The target was Immunity protein 26: MNKQRDKIGALFSLELSAGQIAFGRKVNKEESVFFDFVTDTLSPESIAKAYESRVAFRIPVMKYAVTSGRWKIVDCSRPVGPELAQPGKYFMQDKLTGAFSIYQQGEISPCDRIDVEGLECAAVWEPEHVEDRLRDYFARKPNLWFEQLKPV

The starting binder was a nanobody, numbered sequentially along its chain: EVQLLESGGGLVQPGGSLRLSCAASGFTLSKYTMSWVRQAPGKGPEWVSGIYFFSGNTYYAASVKGRFTISRDNSKNTLYLQMNSLRAEDTAVYYCARHDFTPGRSDSYPRGQGTLVTVSS

This is the structural model for those sequences.
Amino acid sequence: MNKQRDKIGALFSLELSAGQIAFGRKVNKEESVFFDFVTDTLSPESIAKAYESRVAFRIPVMKYAVTSGRWKIVDCSRPVGPELAQPGKYFMQDKLTGAFSIYQQGEISPCDRIDVEGLECAAVWEPEHVEDRLRDYFARKPNLWFEQLKPV
Amino acid sequence: EVQLLESGGGLVQPGGSLRLSCAASGFTLSKYTMSWVRQAPGKGPEWVSGIYFFSGNTYYAASVKGRFTISRDNSKNTLYLQMNSLRAEDTAVYYCARHDFTPGRSDSYPRGQGTLVTVSS
């Protein structure tokens, strides 16, 4: 396994099942996006199509997903545009008291339940759980890990 | 075995300061979001402050913002709460608590036995 550097703008490939390849991209210091595109062939053409594809979801991911070589960097040449680089908004919920907060751009602000509607949890994802989420996404199924993280 | 041991509570006058400690064992503190929660006599638990494990960013309830500071020392596996400008309404038992915002982790909400802070003239 080849070690890789964590780098903003890096496009990386993920193997979901034998012969299925998906793509993600590190778009800022904390977040990666994962594209609504899956292929059986890693090529300059599939790389170009990944860049052009819609974002399926945006999340923070454990650094070792890429640095360990599990997810392979396949391109570093393109700059991240300002819209894609813009930090997402997330919720946090205290498991003991149920209190909510909003996380964005390193700022955390306490808030009410209504304020977190439709937001992703500020979870940091393990690579195997991201792979599961992508498999579910392309199979048009709910994802167990995403459902586990919903506000309660 | 996961353990959290709070200490540093005591009797203090209004306007005074205390520093609470939470010694963690059985897990690496920096891998979890940690919080301080307090419970005044006859009241439900109230969230006070947290530190998000991924970024290390800190956040506070409005009632304590600007007066309390959460921090951690990863080499000592210890969480801290510096409490300044204490008020009578800060009187409570203070608990540290471990939380996990990582998918697939099936954690309870470990907390310590608490440490009593009494703010009184």

All structures were modelled, and effects on binding were predicted from them rather than measured.

The first variant combined Asn57→Thr and Tyr59→Ile in the binder's CDR2. Asn57 had hydrogen-bonded to the backbone of target Gly106, while Tyr59 had rested against target Met92, Ser101 and Ile108. Predicted binding was much weaker, so the starting sequence remained the working design. No reliable bound arrangement emerged, and the two effects could not be separated.

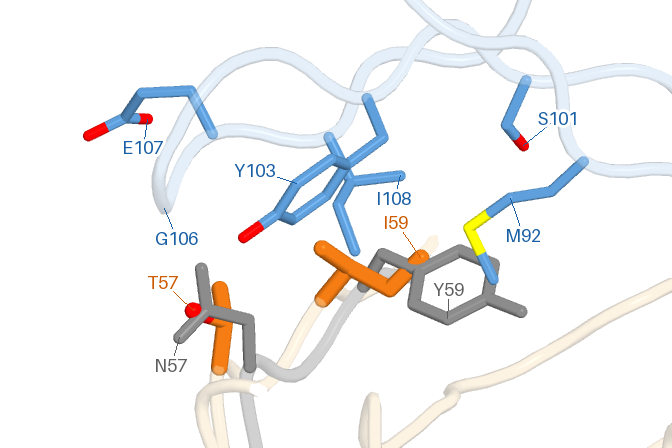
Asn57→Thr and Tyr59→Ile near target Met92, Ser101, Gly106 and Ile108, with old side chains gray, new ones orange and target residues blue. These views use one predicted model apiece and draw its polar contacts as dashes; the description keeps to bonds found in a majority of the models.

Ser35→Asn in CDR1, at a serine hydrogen-bonded to target Asp94, was paired with Tyr59→Leu. This variant scored far below the working design and could not be placed on the target with confidence. Loss of the Tyr59 ring was a plausible cause shared with the preceding variant, although neither isolated it.

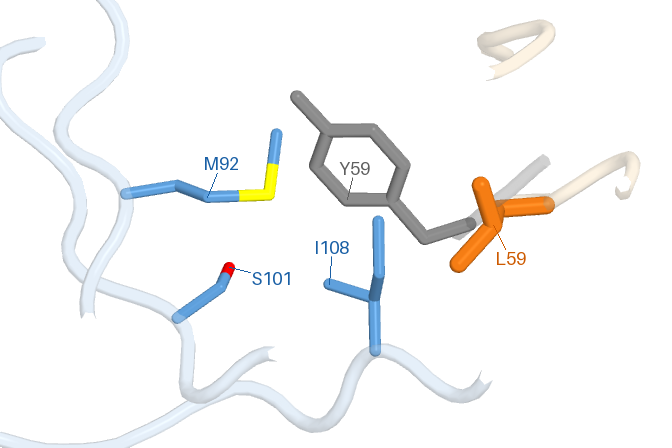
Tyr59→Leu beside target Met92, Ser101 and Ile108.

Next came Ser55→Met in CDR2 and Pro103→Tyr in CDR3. Ser55 had only grazed target Glu30 and Tyr103. Binder Pro103 had nestled against target Ala123, Trp125, Trp145 and Leu149, its backbone hydrogen-bonded to His129. The pair was predicted to impair binding severely. No dependable complex was obtained, but tyrosine may have fitted poorly into the proline's hydrophobic niche.

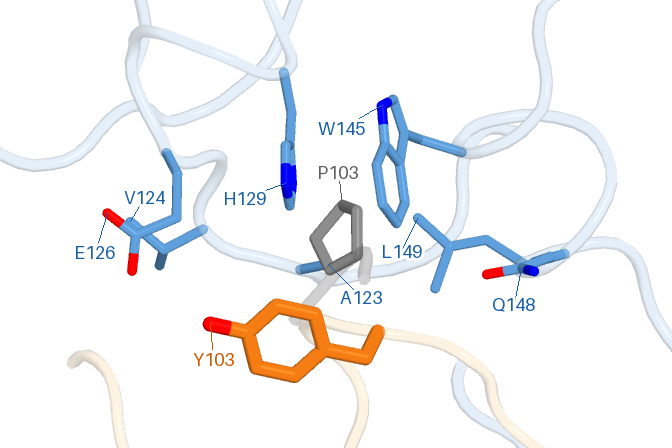
Pro103→Tyr among target Ala123, His129, Trp145 and Leu149.

Gly104→His and Arg105→Asn altered two CDR3 neighbors of target Gln148, which had hydrogen-bonded to the glycine backbone and brushed the arginine. Together they were predicted to be strongly deleterious. The binding geometry was uncertain; the loop may have needed the backbone freedom of glycine.

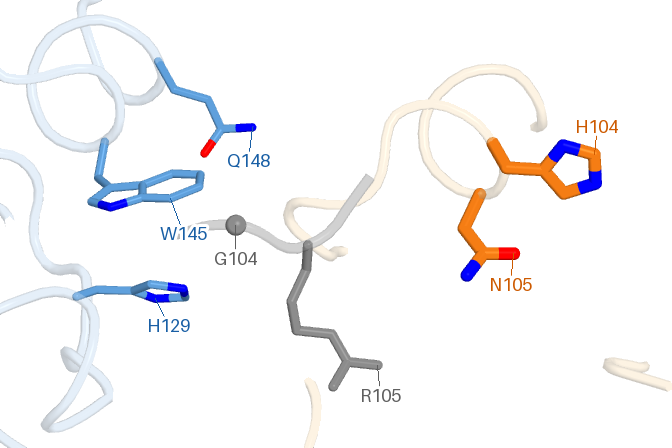
Gly104→His and Arg105→Asn, overlaid on the earlier design's pose, near target His129, Trp145 and Gln148.

The single replacement His99→Gln changed a CDR3 residue that had lain against target Asp94 and Lys95, hydrogen-bonding to the aspartate and to the lysine backbone. It was predicted to improve binding and entered the working design. Glutamine kept the same contacts. Elsewhere, binder Tyr52 gained packing with target Ile108, and binder Phe101 lost a backbone hydrogen bond to target Val124. These shifts did not clearly explain the gain, though the flexible amide may have offered better hydrogen-bond geometry.

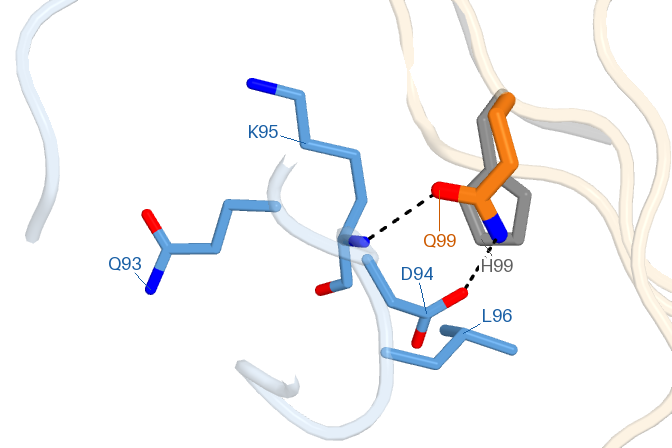
His99→Gln beside target Asp94 and Lys95.

Pro103→Met was then made alone, at the CDR3 site bordered by target Trp125, Trp145 and Leu149. Predicted binding was far weaker than for the working design, and no credible pose was found. Hydrophobicity alone therefore seemed insufficient here, and proline's compact ring or its restraint on the loop probably mattered.

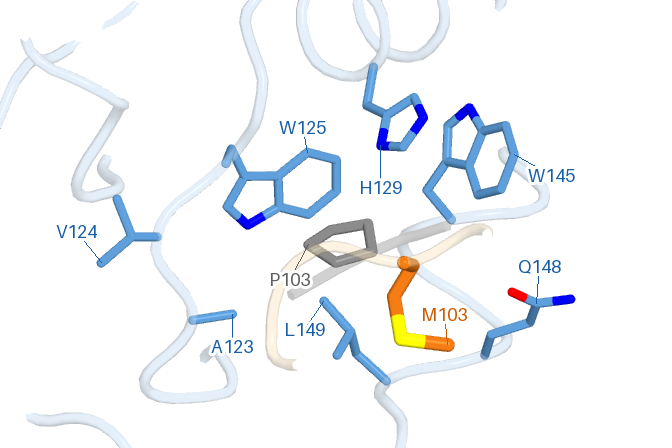
Pro103→Met among target Ala123, Trp125, Trp145 and Leu149.

In CDR2, Phe54→Val replaced a ring that had covered target Glu30, Pro60 and Val124. The variant scored below the working design. Valine made only glancing contact with Glu30 and Val124, and binder Asn57 lost its packing against target Ile108. The smaller side chain apparently could not span the patch.

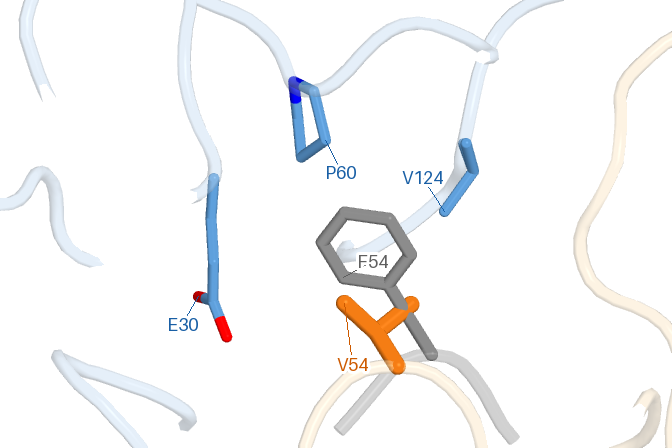
Phe54→Val facing target Glu30, Pro60 and Val124.

Tyr52→Lys changed a CDR2 residue that had contacted target Met92, Tyr103, Ile108 and Ala122 and hydrogen-bonded to the Ala122 backbone. The replacement was predicted to destabilize the complex. Lysine retained the first three partners but lost both interactions with Ala122, and its charge was probably ill suited to this largely nonpolar surface.

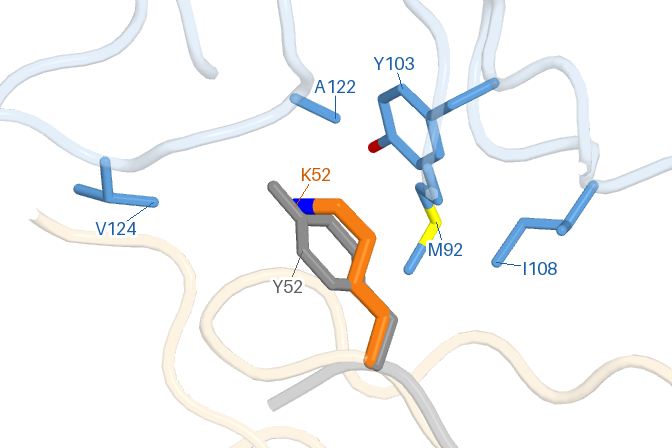
Tyr52→Lys among target Met92, Tyr103, Ile108 and Ala122.

Thr102→Leu enlarged a CDR3 side chain that had skimmed target Met62, Val124 and Glu126. A large loss of binding was predicted. The model gave no trustworthy pose, but leucine may have been too long, or the loop may have favored branching next to the backbone, as in threonine.

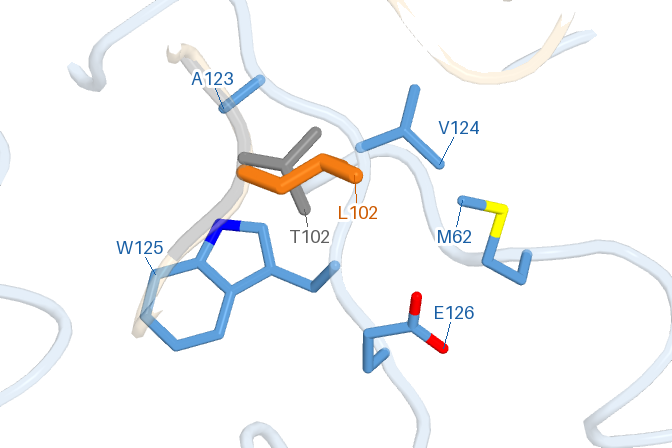
Thr102→Leu near target Met62, Val124 and Glu126.

Asn57→Leu in CDR2 was combined with Tyr109→Leu in CDR3. In the working design, Asn57 had hydrogen-bonded to the target Gly106 backbone and touched Ile108, while Tyr109 had leaned on target Lys95. Predicted binding was stronger, and both replacements were carried forward. Leu57 gave up the hydrogen bond and packed against target Tyr103, Gly106 and Ile108, and Leu109 reached target Leu96 as well as Lys95. Broader nonpolar contact was a likely reason, although neither leucine could be credited alone.

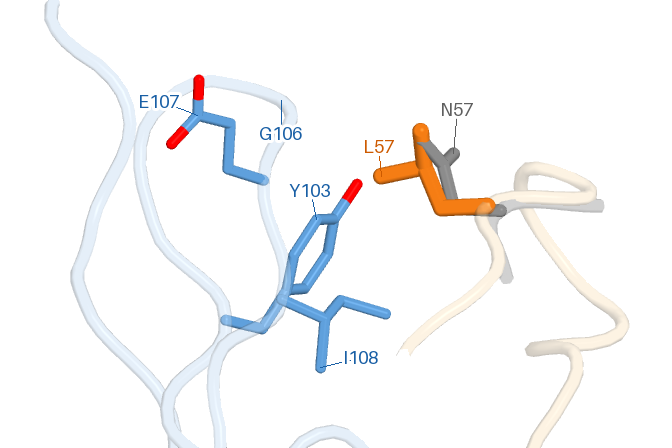
Asn57→Leu beside target Tyr103, Gly106 and Ile108.

Tyr52→Trp and Phe54→Val changed the CDR2 rings that had met target Ala122 and Pro60, respectively, among other partners. The combination was predicted to impair binding. Trp52 still contacted target Met92, Tyr103 and Ile108 but, like lysine, lost Ala122, and Val54 scarcely reached target Val124. Because valine had already scored poorly alone, the contribution of tryptophan was unclear.

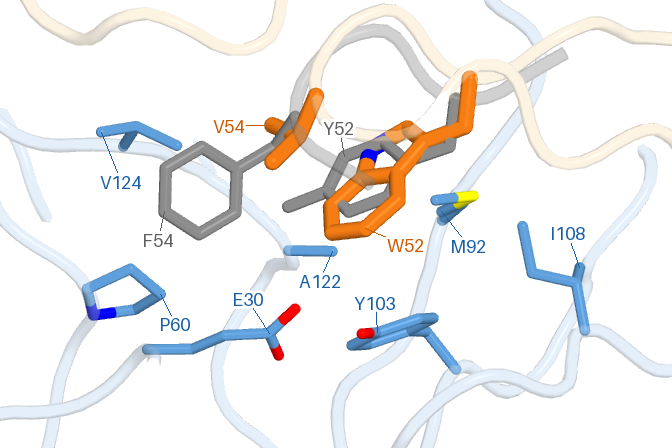
Tyr52→Trp and Phe54→Val near target Pro60, Met92, Tyr103, Ala122 and Val124.

Within CDR3, Thr102→Val was accompanied by the reversion Leu109→Tyr. Thr102 had made marginal contact with target Val124 and Glu126, and Leu109 had rested on target Lys95 and Leu96. The variant scored far above the working design and succeeded it. Val102 packed against target Met62 and Glu126, while Tyr109 contacted only Lys95. Binder Phe101 regained its backbone hydrogen bond to target Val124 but lost packing with Lys95 and Ala123, and binder Pro103 lost packing with target Trp145. Unlike leucine, valine preserved threonine's shape while removing the hydroxyl, which may have seated the loop better. The restored tyrosine could also have contributed.

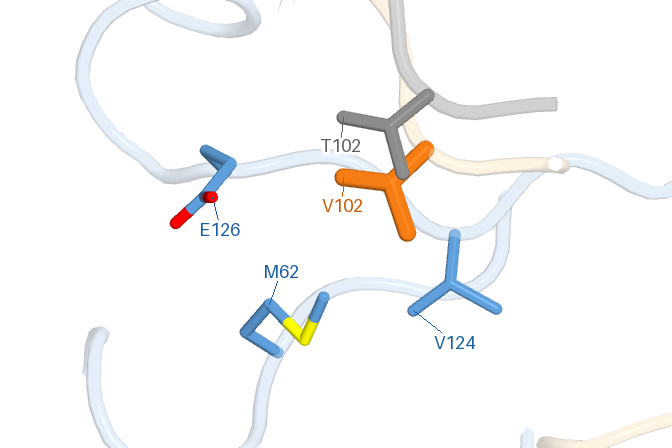
Thr102→Val near target Met62, Val124 and Glu126.

Another CDR3 pair was Pro103→Leu and Tyr109→Phe. The proline had contacted target Ala123, Trp125 and Leu149, with a backbone hydrogen bond to His129, and the tyrosine had lain along target Lys95. These replacements were predicted to destabilize the complex markedly. Leu103 touched target Trp125, His129, Trp145 and Leu149 but lost Ala123 and the hydrogen bond, whereas Phe109 kept Lys95. As in the other variants at position 103, removal of proline was a probable cause.

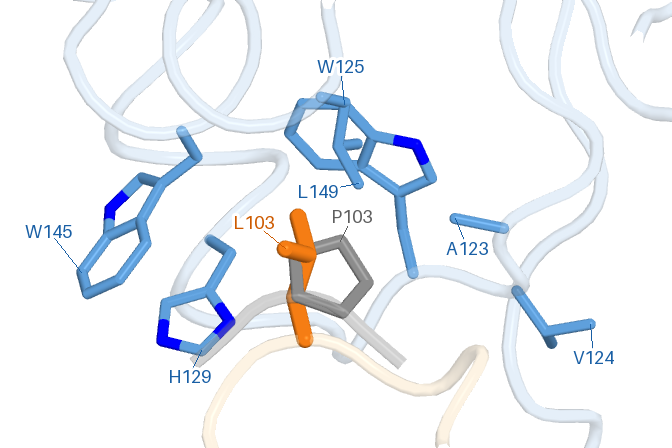
Pro103→Leu among target Trp125, His129, Trp145 and Leu149.

Tyr52→Phe was tested with Val102→Thr. Tyr52 had hydrogen-bonded to the target Ala122 backbone, and Val102 had engaged target Met62 and Glu126. Predicted binding was much weaker. Phe52 preserved the ring's packing without the hydrogen bond, and Thr102 made only slight contact. Binder Phe101 gained packing with target Gln93, Lys95 and Ala123 but lost its bond to Val124, while binder Phe54 and Pro103 lost target Pro60 and Ala123, respectively. Either replacement could have been responsible.

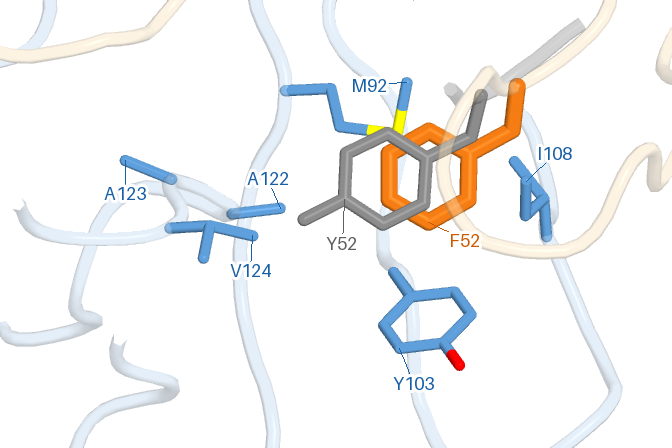
Tyr52→Phe among target Met92, Tyr103, Ile108 and Ala122.

Tyr109→Arg exchanged the CDR3 ring lying against target Lys95 for a positively charged side chain. It was predicted to be highly deleterious. Arginine formed no persistent target contact, suggesting a cost from lost packing and perhaps from repulsion by the lysine.

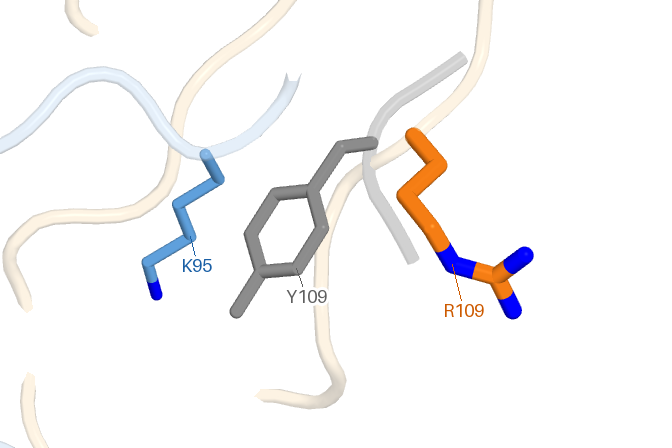
Tyr109→Arg beside target Lys95.

The best design overall carried Asn57→Leu, His99→Gln and Thr102→Val, had a confidently modelled interface and scored far above the start: EVQLLESGGGLVQPGGSLRLSCAASGFTLSKYTMSWVRQAPGKGPEWVSGIYFFSGLTYYAASVKGRFTISRDNSKNTLYLQMNSLRAEDTAVYYCARQDFVPGRSDSYPRGQGTLVTVSS

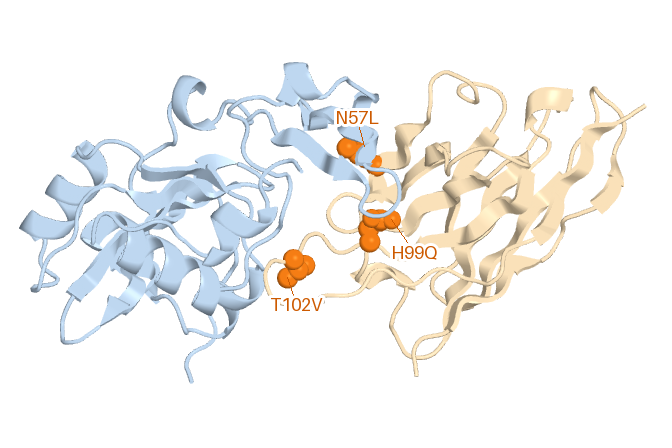
The final complex, with the target pale blue, the binder pale orange and side chains that differ from the start as orange spheres.

Overall, the predictions favored an aromatic, nonpolar CDR2 face. Binder Tyr52, Leu57 and Tyr59 covered the target surface around Met92, Tyr103 and Ile108, with Tyr52 also hydrogen-bonded to the Ala122 backbone, while binder Phe54 spanned target Glu30, Pro60 and Val124. In CDR3, they favored glutamine at 99 for hydrogen bonds to target Asp94 and Lys95, compact valine at 102 beside target Met62, proline at 103 against target Trp125 and Leu149, and an uncharged packing residue such as tyrosine at 109. The preferences at 57 and 59, and for valine at 102, rested on paired replacements. Binder Ser35, Trp47 and Phe101 also supported the interface but were never varied alone. The predictions argued against replacing Pro103, shrinking Phe54, placing leucine at 102 or introducing positive charge at 52 or 109.